# Shaping a nanobody against an HTH lysR-type domain-containing protein

The target is an HTH lysR-type domain-containing protein from Bacillaceae.

Target sequence: MDMKWIETFLVAAKYENFRKTSELLFLSQPTVTAHIKHLEQELGASFFKRSGRHVYLTEAGRRFVPHAEKLAESYYDGVQTLESFKQGFQRKITVAVAPYILLQLFCQDFLALFYIDILKSKL

Starting nanobody, numbered sequentially along the chain: EVQLVESGGGLVEAGGSLRLSCVASGLVSSINILAWFRQVPGQEREFVSHIIIIINSAYYADSVKGRFTISRDNAKNAMYLQMNELKPDDTAVYYCAAEALGIGLGIKPEDYDFWGQGTQVTVSS

A model of the two together, with the target as the first chain:
């Protein structure tokens, strides 16, 4: 299961247009078709059908939409949690380094601030 | 009805950074796509970046990929464009745009229903 297939499905389900989907996602139309086929093969259901020159969401596709939305939301929330964690770690390292520059350039009293910053970076 | 207000433009030296903001108000829940466009006088508006709301995913024009990052703050109804490694060629008026009607194909100016007033970005060499 690739989250790019879920993303492609959600956009294709909203617009029922593989050309627009490819343009919005900056993918080729063959790639959009492949993503949908991979998802359908893995889940054992057909989510789109062709009627004339148009592509339509099937009943199975309509029923999957709310579940695909929850998957995408949960995945994005997880990624955001990890990015917040990484930024917190980077902030600790930055606080430990930044006082050296300020001590050298601006203030003899800066040693007290530098010491406090080092203590905070250990928490 | 959606209103969009840009801010954060200005003058910066080549290689520098700017962060643009776009605050949305009105019927914000109807927005499907939020985008940044830019325009040089005498030229058409050029796609820069968009976020597709339903998948919360960002996409970029090739000319800015790797240098620009689009993001959102839902609590503030705001969208941001972090612009790094700016070049003189990035000099333009930057517009925030929103697509709410679902009719257009999504990367051309005519596909967007609501527009901000624009903010000037000038990159000196």
């Amino acid at each position: 299961m690739d989250m790019k297939w879920i993303e492609t499905f959600l956009v294709a389900a909203k617009y029922e247009n593989f050309r627009k989907t490819s343009e919005l996602l900056f993918l080729s139309q063959p790639t959009v078709t492949a993503h949908i086929k991979h998802l359908e093969q893995e889940l054992g259901a057909s989510f789109f059908k062709r009627s004339g020159r148009h592509v339509y969401l099937t009943e199975a596709g309509r029923r999957f939409v709310p579940h695909a939305e929850k998957l995408a939301e949960s995945y994005y929330d997880g990624v955001q949690t990890l990015e917040s964690f990484k930024q917190g770690f980077q902030r600790k390292i930055t606080v430990a380094v930044a006082p050296y520059i300020l001590l050298q350039l601006f203030c003899q009293d800066f040693l007290a601030l530098f010491y406090i910053d080092i203590l905070k970076s250990k928490l | 009805e959606v209103q969009l207000v840009e801010s954060g433009g200005g003058l910066v030296e080549a290689g520098g950074s700017l962060r643009l903001s776009c605050v949305a108000s009105g019927l914000v829940s109807s927005i499907n796509i939020l985008a940044w466009f830019r325009q040089v006088p005498g030229q058409e508006r050029e796609f820069v970046s968009h976020i597709i709301i339903i998948i919360n995913s960002a996409y970029y024009a090739d000319s800015v990929k790797g240098r620009f990052t689009i993001s959102r703050d839902n609590a503030k109804n705001a969208m941001y464009l972090q612009m790094n490694e700016l070049k003189p060629d990035d000099t333009a008026v930057y517009y925030c745009a929103a697509e709410a009607l679902g009719i257009g194909l999504g990367i051309k100016p005519e596909d967007y229903d609501f527009w901000g007033q624009g903010t000037q970005v000038t990159v000196s060499s």

All structures and binding effects here are computed predictions, not experimental measurements.

## 1. Gly102→Asp and Gly106→Asn

In the binder's CDR3, Gly102 grazes target Tyr15 and Lys20, and Gly106 grazes Lys20 and Leu24. What happens when both gain polar side chains?

Predicted binding is weaker, so the starting design remains the running best. The variant has no reliable pose. The loop may need glycine's flexibility, but neither change can be blamed alone.

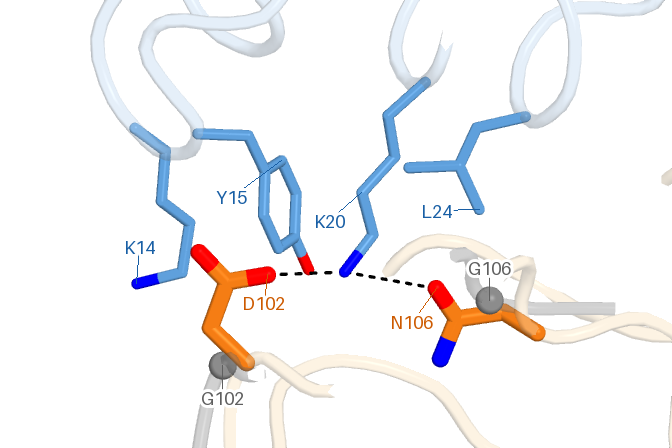
Gly102→Asp and Gly106→Asn, with old residues gray, new side chains orange, and target Lys14, Tyr15, Lys20 and Leu24 blue. In every panel, a dashed line is a polar contact in that particular model; only those that persist from model to model count as bonds in the text.

## 2. Gly104→Asp and Leu105→Glu

Target Lys20 hydrogen-bonds to the backbone of CDR3's Gly104 and rests against its Leu105. Do two acids suit this spot?

The pair comes out behind in the prediction and is dropped. Opposite charges might attract, but the binder's placement becomes uncertain, leaving no contacts to interpret.

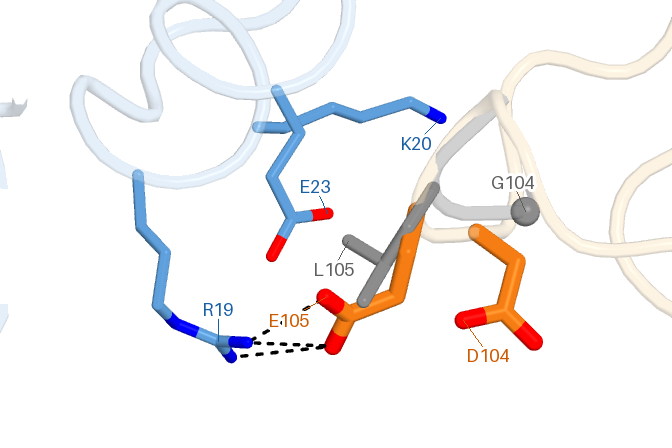
Gly104→Asp and Leu105→Glu beside target Arg19, Lys20 and Glu23.

## 3. Ser57→Lys

Ser57 in CDR2 hydrogen-bonds to Glu7 on a target helix. How does lysine compare?

This variant is predicted to bind more tightly and becomes the running best. Lys57 lies against Glu7 and forms a salt bridge, a charge pairing that probably explains the gain. Binder Glu99 also acquires a hydrogen bond to target Tyr15.

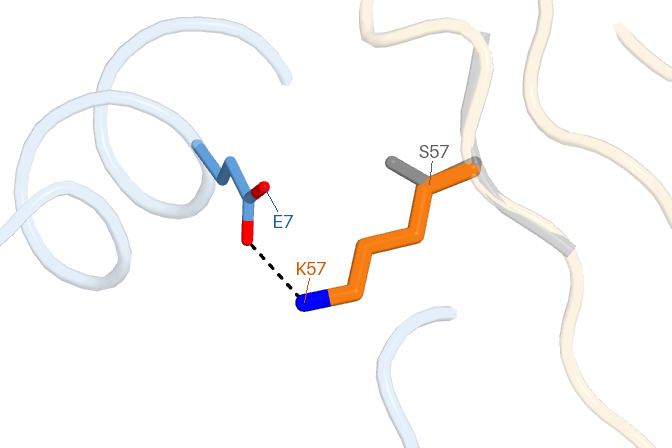
Ser57→Lys beside target Glu7, with the old binder overlaid on the new pose.

## 4. Glu99→Asp

Besides bonding to target Tyr15, CDR3's Glu99 forms a salt bridge with target Lys20. Can a shorter acid do the same job?

The change is predicted to be harmful, and glutamate stays. Asp99 only brushes Tyr15, apparently lacking the reach for either bond.

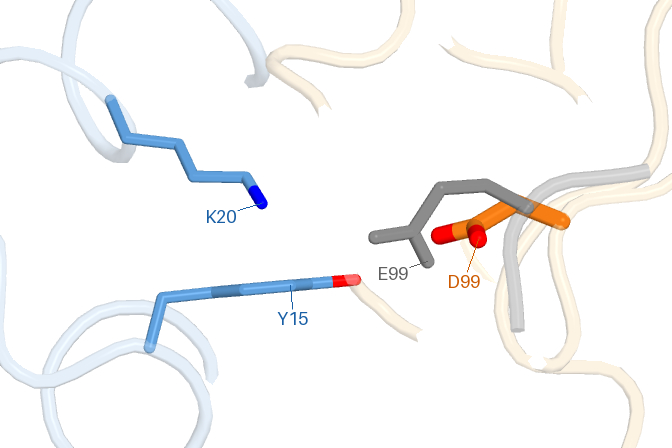
Glu99→Asp with target Tyr15 and Lys20.

## 5. Ile55→Phe

Ile55 in CDR2 nestles against Glu7, Leu10 and Val11 of the target helix. What does an aromatic ring do here?

Predicted binding is far weaker, so isoleucine is retained. No dependable pose emerges. The patch may fit a compact, branched side chain too closely to admit a rigid ring.

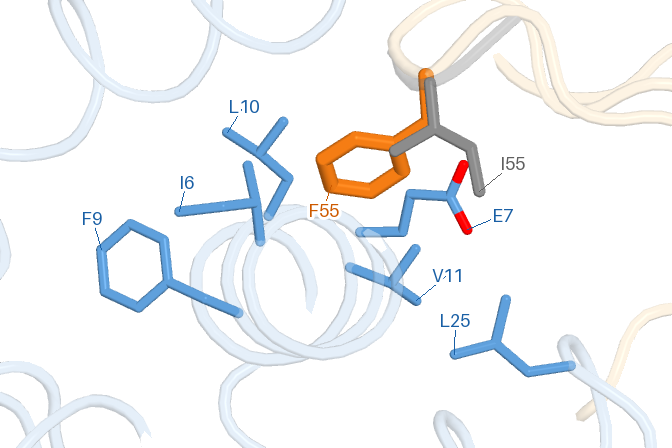
Ile55→Phe overlaid on the earlier pose, near target residues including Glu7, Leu10 and Val11.

## 6. Leu105→Trp

In the running best, CDR3's Leu105 only skims target Asn17, Arg19, Lys20 and Glu23. How does the larger tryptophan fare?

It comes out behind in the prediction and is discarded. Trp105 presses against target Tyr15, Asn17 and Lys20, but the binder shifts and its Glu99 loses both the hydrogen bond and the salt bridge. The added packing probably fails to repay that disruption.

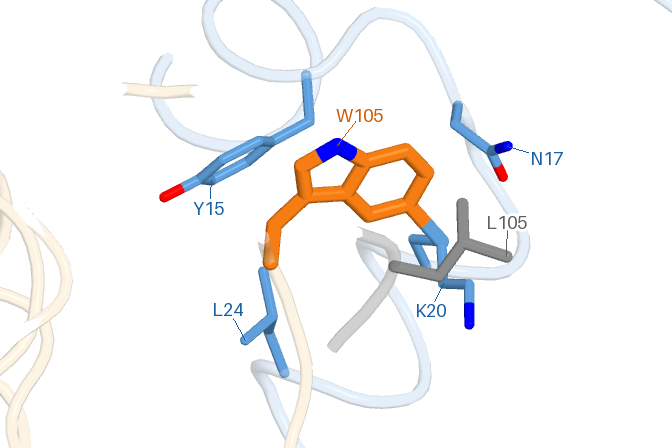
Leu105→Trp with target Tyr15, Asn17, Lys20 and Leu24, the old binder overlaid on the new pose.

## 7. Tyr59→Asp

Tyr59 in CDR2 rests on target Leu25 and Phe26, where a helix gives way to a loop. What if a small acid replaces it?

The variant falls far behind in the prediction and is dropped. It cannot be placed reliably, probably because the change removes ring packing and brings a charge to a hydrophobic surface.

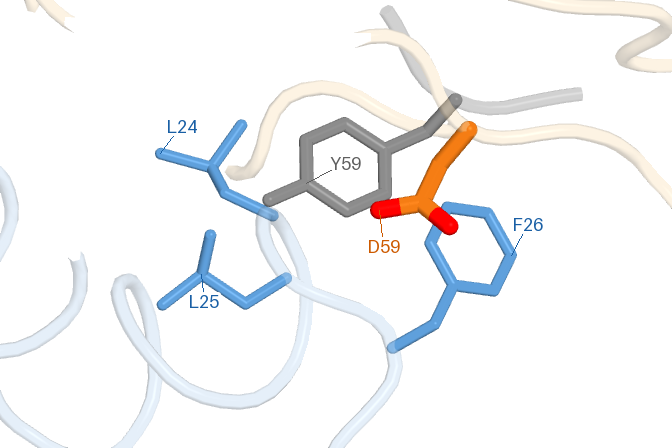
Tyr59→Asp beside target Leu24, Leu25 and Phe26.

## 8. Leu34→Ala

Leu34 in CDR1 makes no lasting contact with the target. Does trimming it matter?

The change is predicted to be harmless but offers no gain, so the running best stands. Ala34 has no stable partner on the target either, which may explain the indifference.

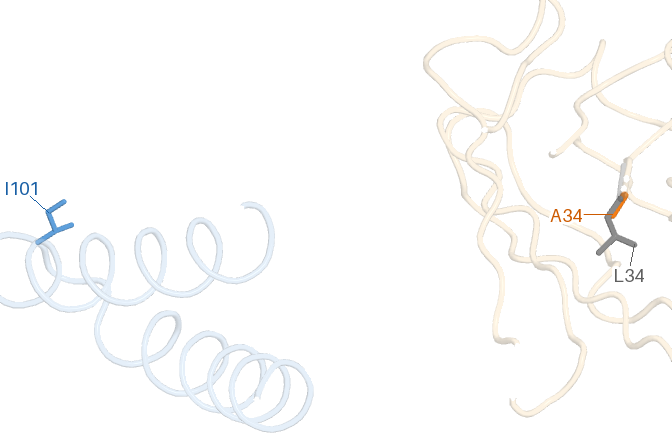
Leu34→Ala with target Ile101.

## 9. Tyr59→Phe

Binder Tyr59 still lies against target Leu25 and Phe26. What follows from removing only its hydroxyl?

Predicted binding is stronger, and Phe59 joins the running best. The ring keeps both partners, while binder Leu105 gains packing against target Arg19. Together with step 7, this suggests that the patch prefers a nonpolar ring.

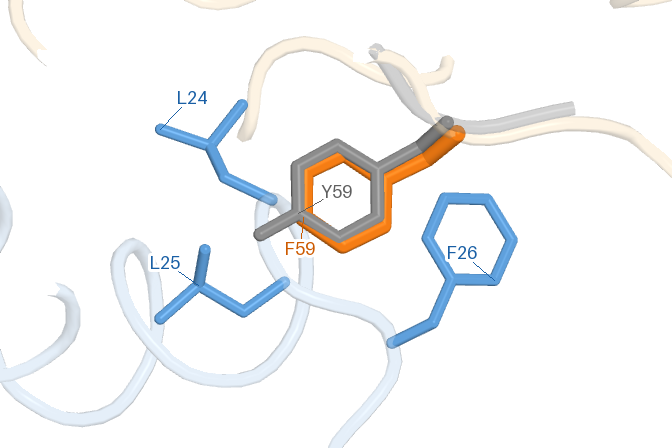
Tyr59→Phe beside target Leu24, Leu25 and Phe26.

## 10. Val28→Thr and Leu105→Gly

Val28 in CDR1 has no regular target partner, while CDR3's Leu105 now leans on target Arg19, Lys20 and Glu23. How do threonine and glycine do together?

The pair is predicted to be helpful, and both changes carry forward. Thr28 stays unengaged, while the Gly105 backbone hydrogen-bonds to Lys20.

In CDR1, the Ser30 backbone gains a hydrogen bond to target Lys14. Binder Asn32 moves its hydrogen bond from Lys14 to target Tyr15 and packs against Lys14 instead. Meanwhile, Lys20 loses its salt bridge with binder Glu99 and its bond to the backbone of binder Gly102. Glycine may let the loop settle more comfortably, but neither change is tested alone.

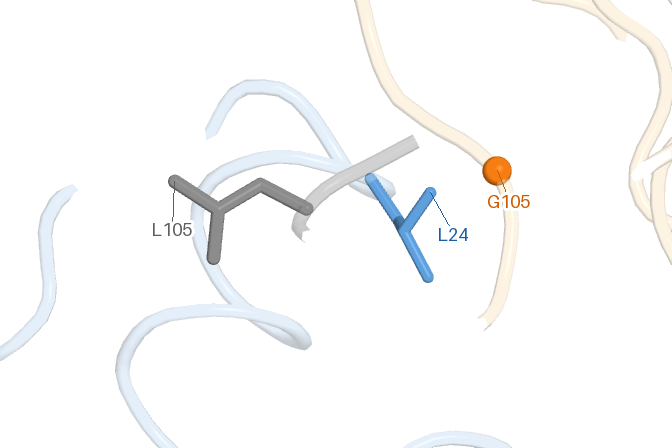
Leu105→Gly near target Leu24, with the old binder overlaid on the new pose.

## 11. Gly104→Leu

CDR3's Gly104 now makes only glancing contact with target Tyr15 and Lys20. What does a hydrophobic side chain bring?

The variant is predicted to bind more weakly, so glycine stays. Leu104 engages those residues no more firmly. Binder Asn32 switches its hydrogen bond back from Tyr15 to target Lys14, and binder Lys57 gains packing against target Glu7. However, the binder's Ser30 loses its bond to Lys14 and its Ile54 leaves target Val11. The bulk seems to disturb the interface for little return.

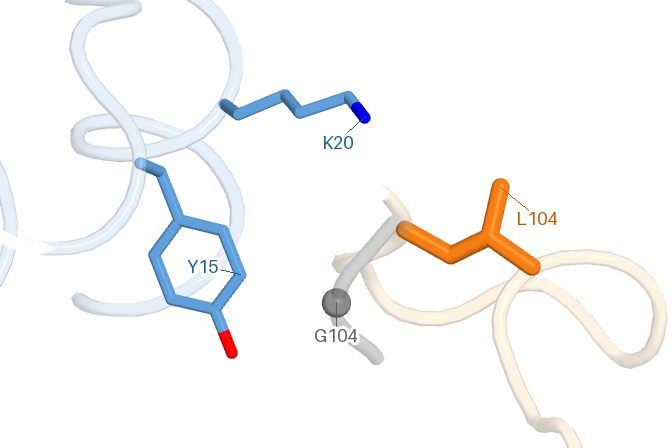
Gly104→Leu with target Tyr15 and Lys20.

## 12. Lys57→Arg

Lys57 in CDR2 forms a salt bridge with target Glu7. Does the choice of positive residue matter?

Predicted binding is about the same, and lysine remains. Arg57 keeps the bridge and adds packing against Glu7, suggesting that charge and reach matter more than exact shape.

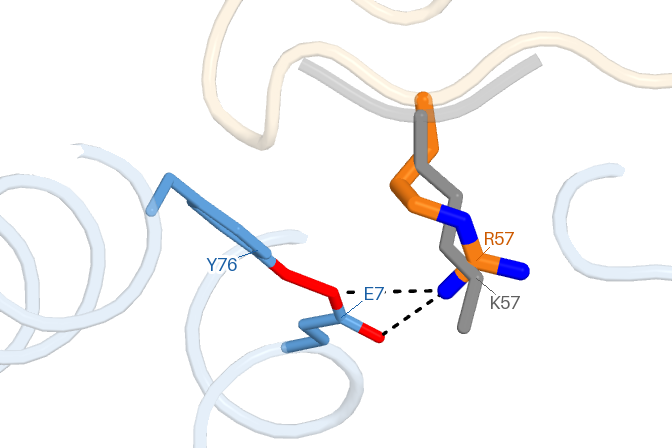
Lys57→Arg with target Glu7 and Tyr76.

## 13. Lys108→Ala

Lys108 in CDR3 has no persistent target contact. What happens when it shrinks to alanine?

The two designs come out roughly level in the prediction, leaving the running best unchanged. The pose moves, but Ala108 is likewise unengaged, so this side chain seems to contribute little.

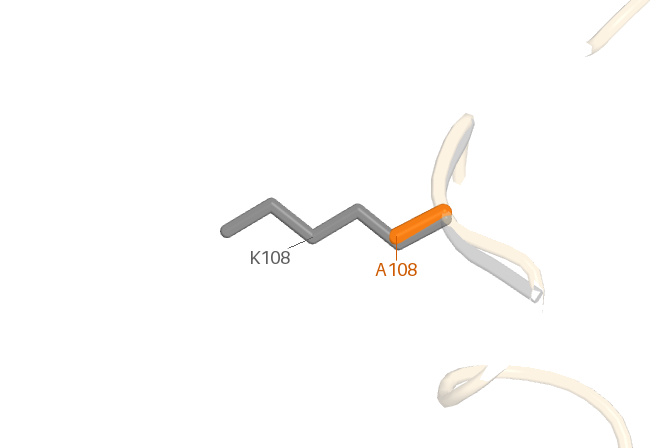
Lys108→Ala, with the old binder overlaid on the new pose and no target residue near enough to draw.

## 14. Leu101→Arg

Leu101, also in CDR3, lacks a consistent target partner. Does a positive charge there make a difference?

The variant comes out ahead in the prediction and becomes the running best. Arg101 finds no steady partner either, and binder Ser30 and Asn32 lose the contacts with target Lys14 and Tyr15 gained in step 10. The contacts do not explain this result.

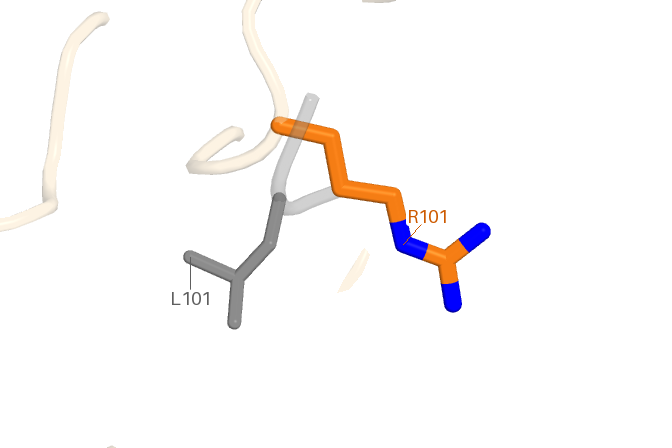
Leu101→Arg, with no target residue near enough to draw.

## 15. Gly104→Met

Binder Gly104 lightly brushes target Tyr15, Lys20 and Leu24. How does a flexible, unbranched side chain fare?

Methionine is predicted to be harmful and is not kept. It merely grazes Tyr15 and Lys20, while binder Glu99 loses its packing against Tyr15. As with leucine, and possibly aspartate in step 2, the loop seems to favor glycine's small size or backbone freedom.

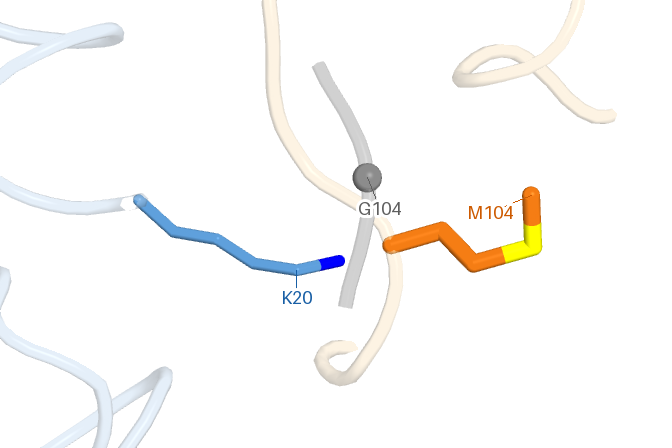
Gly104→Met beside target Lys20.

## 16. Asp111→Ser

Asp111 in CDR3 forms a salt bridge with target Lys20. What does a neutral serine do in its place?

Predicted binding hardly changes, and aspartate stays. Ser111 only skims Lys20, and binder Ile107 loses its packing against target Phe26, so neither interaction appears essential.

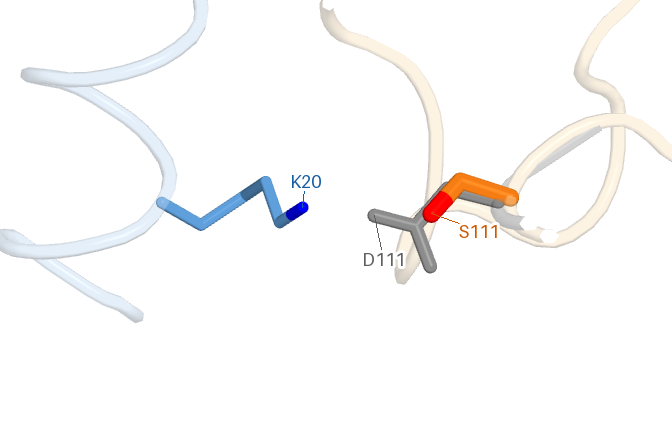
Asp111→Ser beside target Lys20.

## What this target wants from a binder

The overall best design comes from step 14 and carries Val28→Thr, Ser57→Lys, Tyr59→Phe, Leu101→Arg and Leu105→Gly. It comes out far ahead of the start in the prediction, with a confidently modelled interface.

Final sequence: EVQLVESGGGLVEAGGSLRLSCVASGLTSSINILAWFRQVPGQEREFVSHIIIIINKAFYADSVKGRFTISRDNAKNAMYLQMNELKPDDTAVYYCAAEARGIGGGIKPEDYDFWGQGTQVTVSS

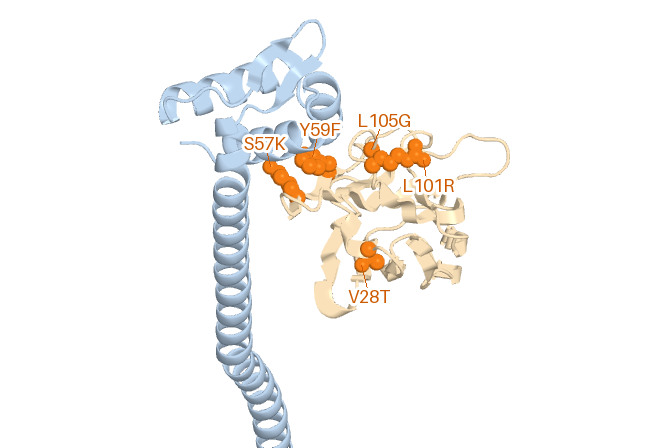
The final complex, with the target pale blue, the binder pale orange and side chains that differ from the start as orange spheres.

The predictions favor a largely hydrophobic contact surface built around CDR2. Compact, branched Ile55 covers target Glu7, Leu10 and Val11, with binder Ile54 also on Leu10. A nonpolar ring at binder position 59 suits target Leu25 and Phe26, the latter also met by framework Phe47. Binder Ile33, His50 and Ile52, all untested, gather around target Leu24, with His50 hydrogen-bonding to its backbone.

Among polar contacts, the predictions favor lysine or arginine at binder position 57 for target Glu7, and glutamate's full reach at 99 for target Tyr15. Near target Lys20, they favor glycine at binder position 104 and possibly at 105, whose backbone supplies a hydrogen bond. Arginine at 101 is predicted to help for unclear reasons.

The predictions argue most strongly against phenylalanine at binder position 55 and aspartate at 59. They also disfavor a shorter acid at 99, added bulk at 104 or 105, and the acid-containing pairs tried in the glycine-rich stretch of CDR3.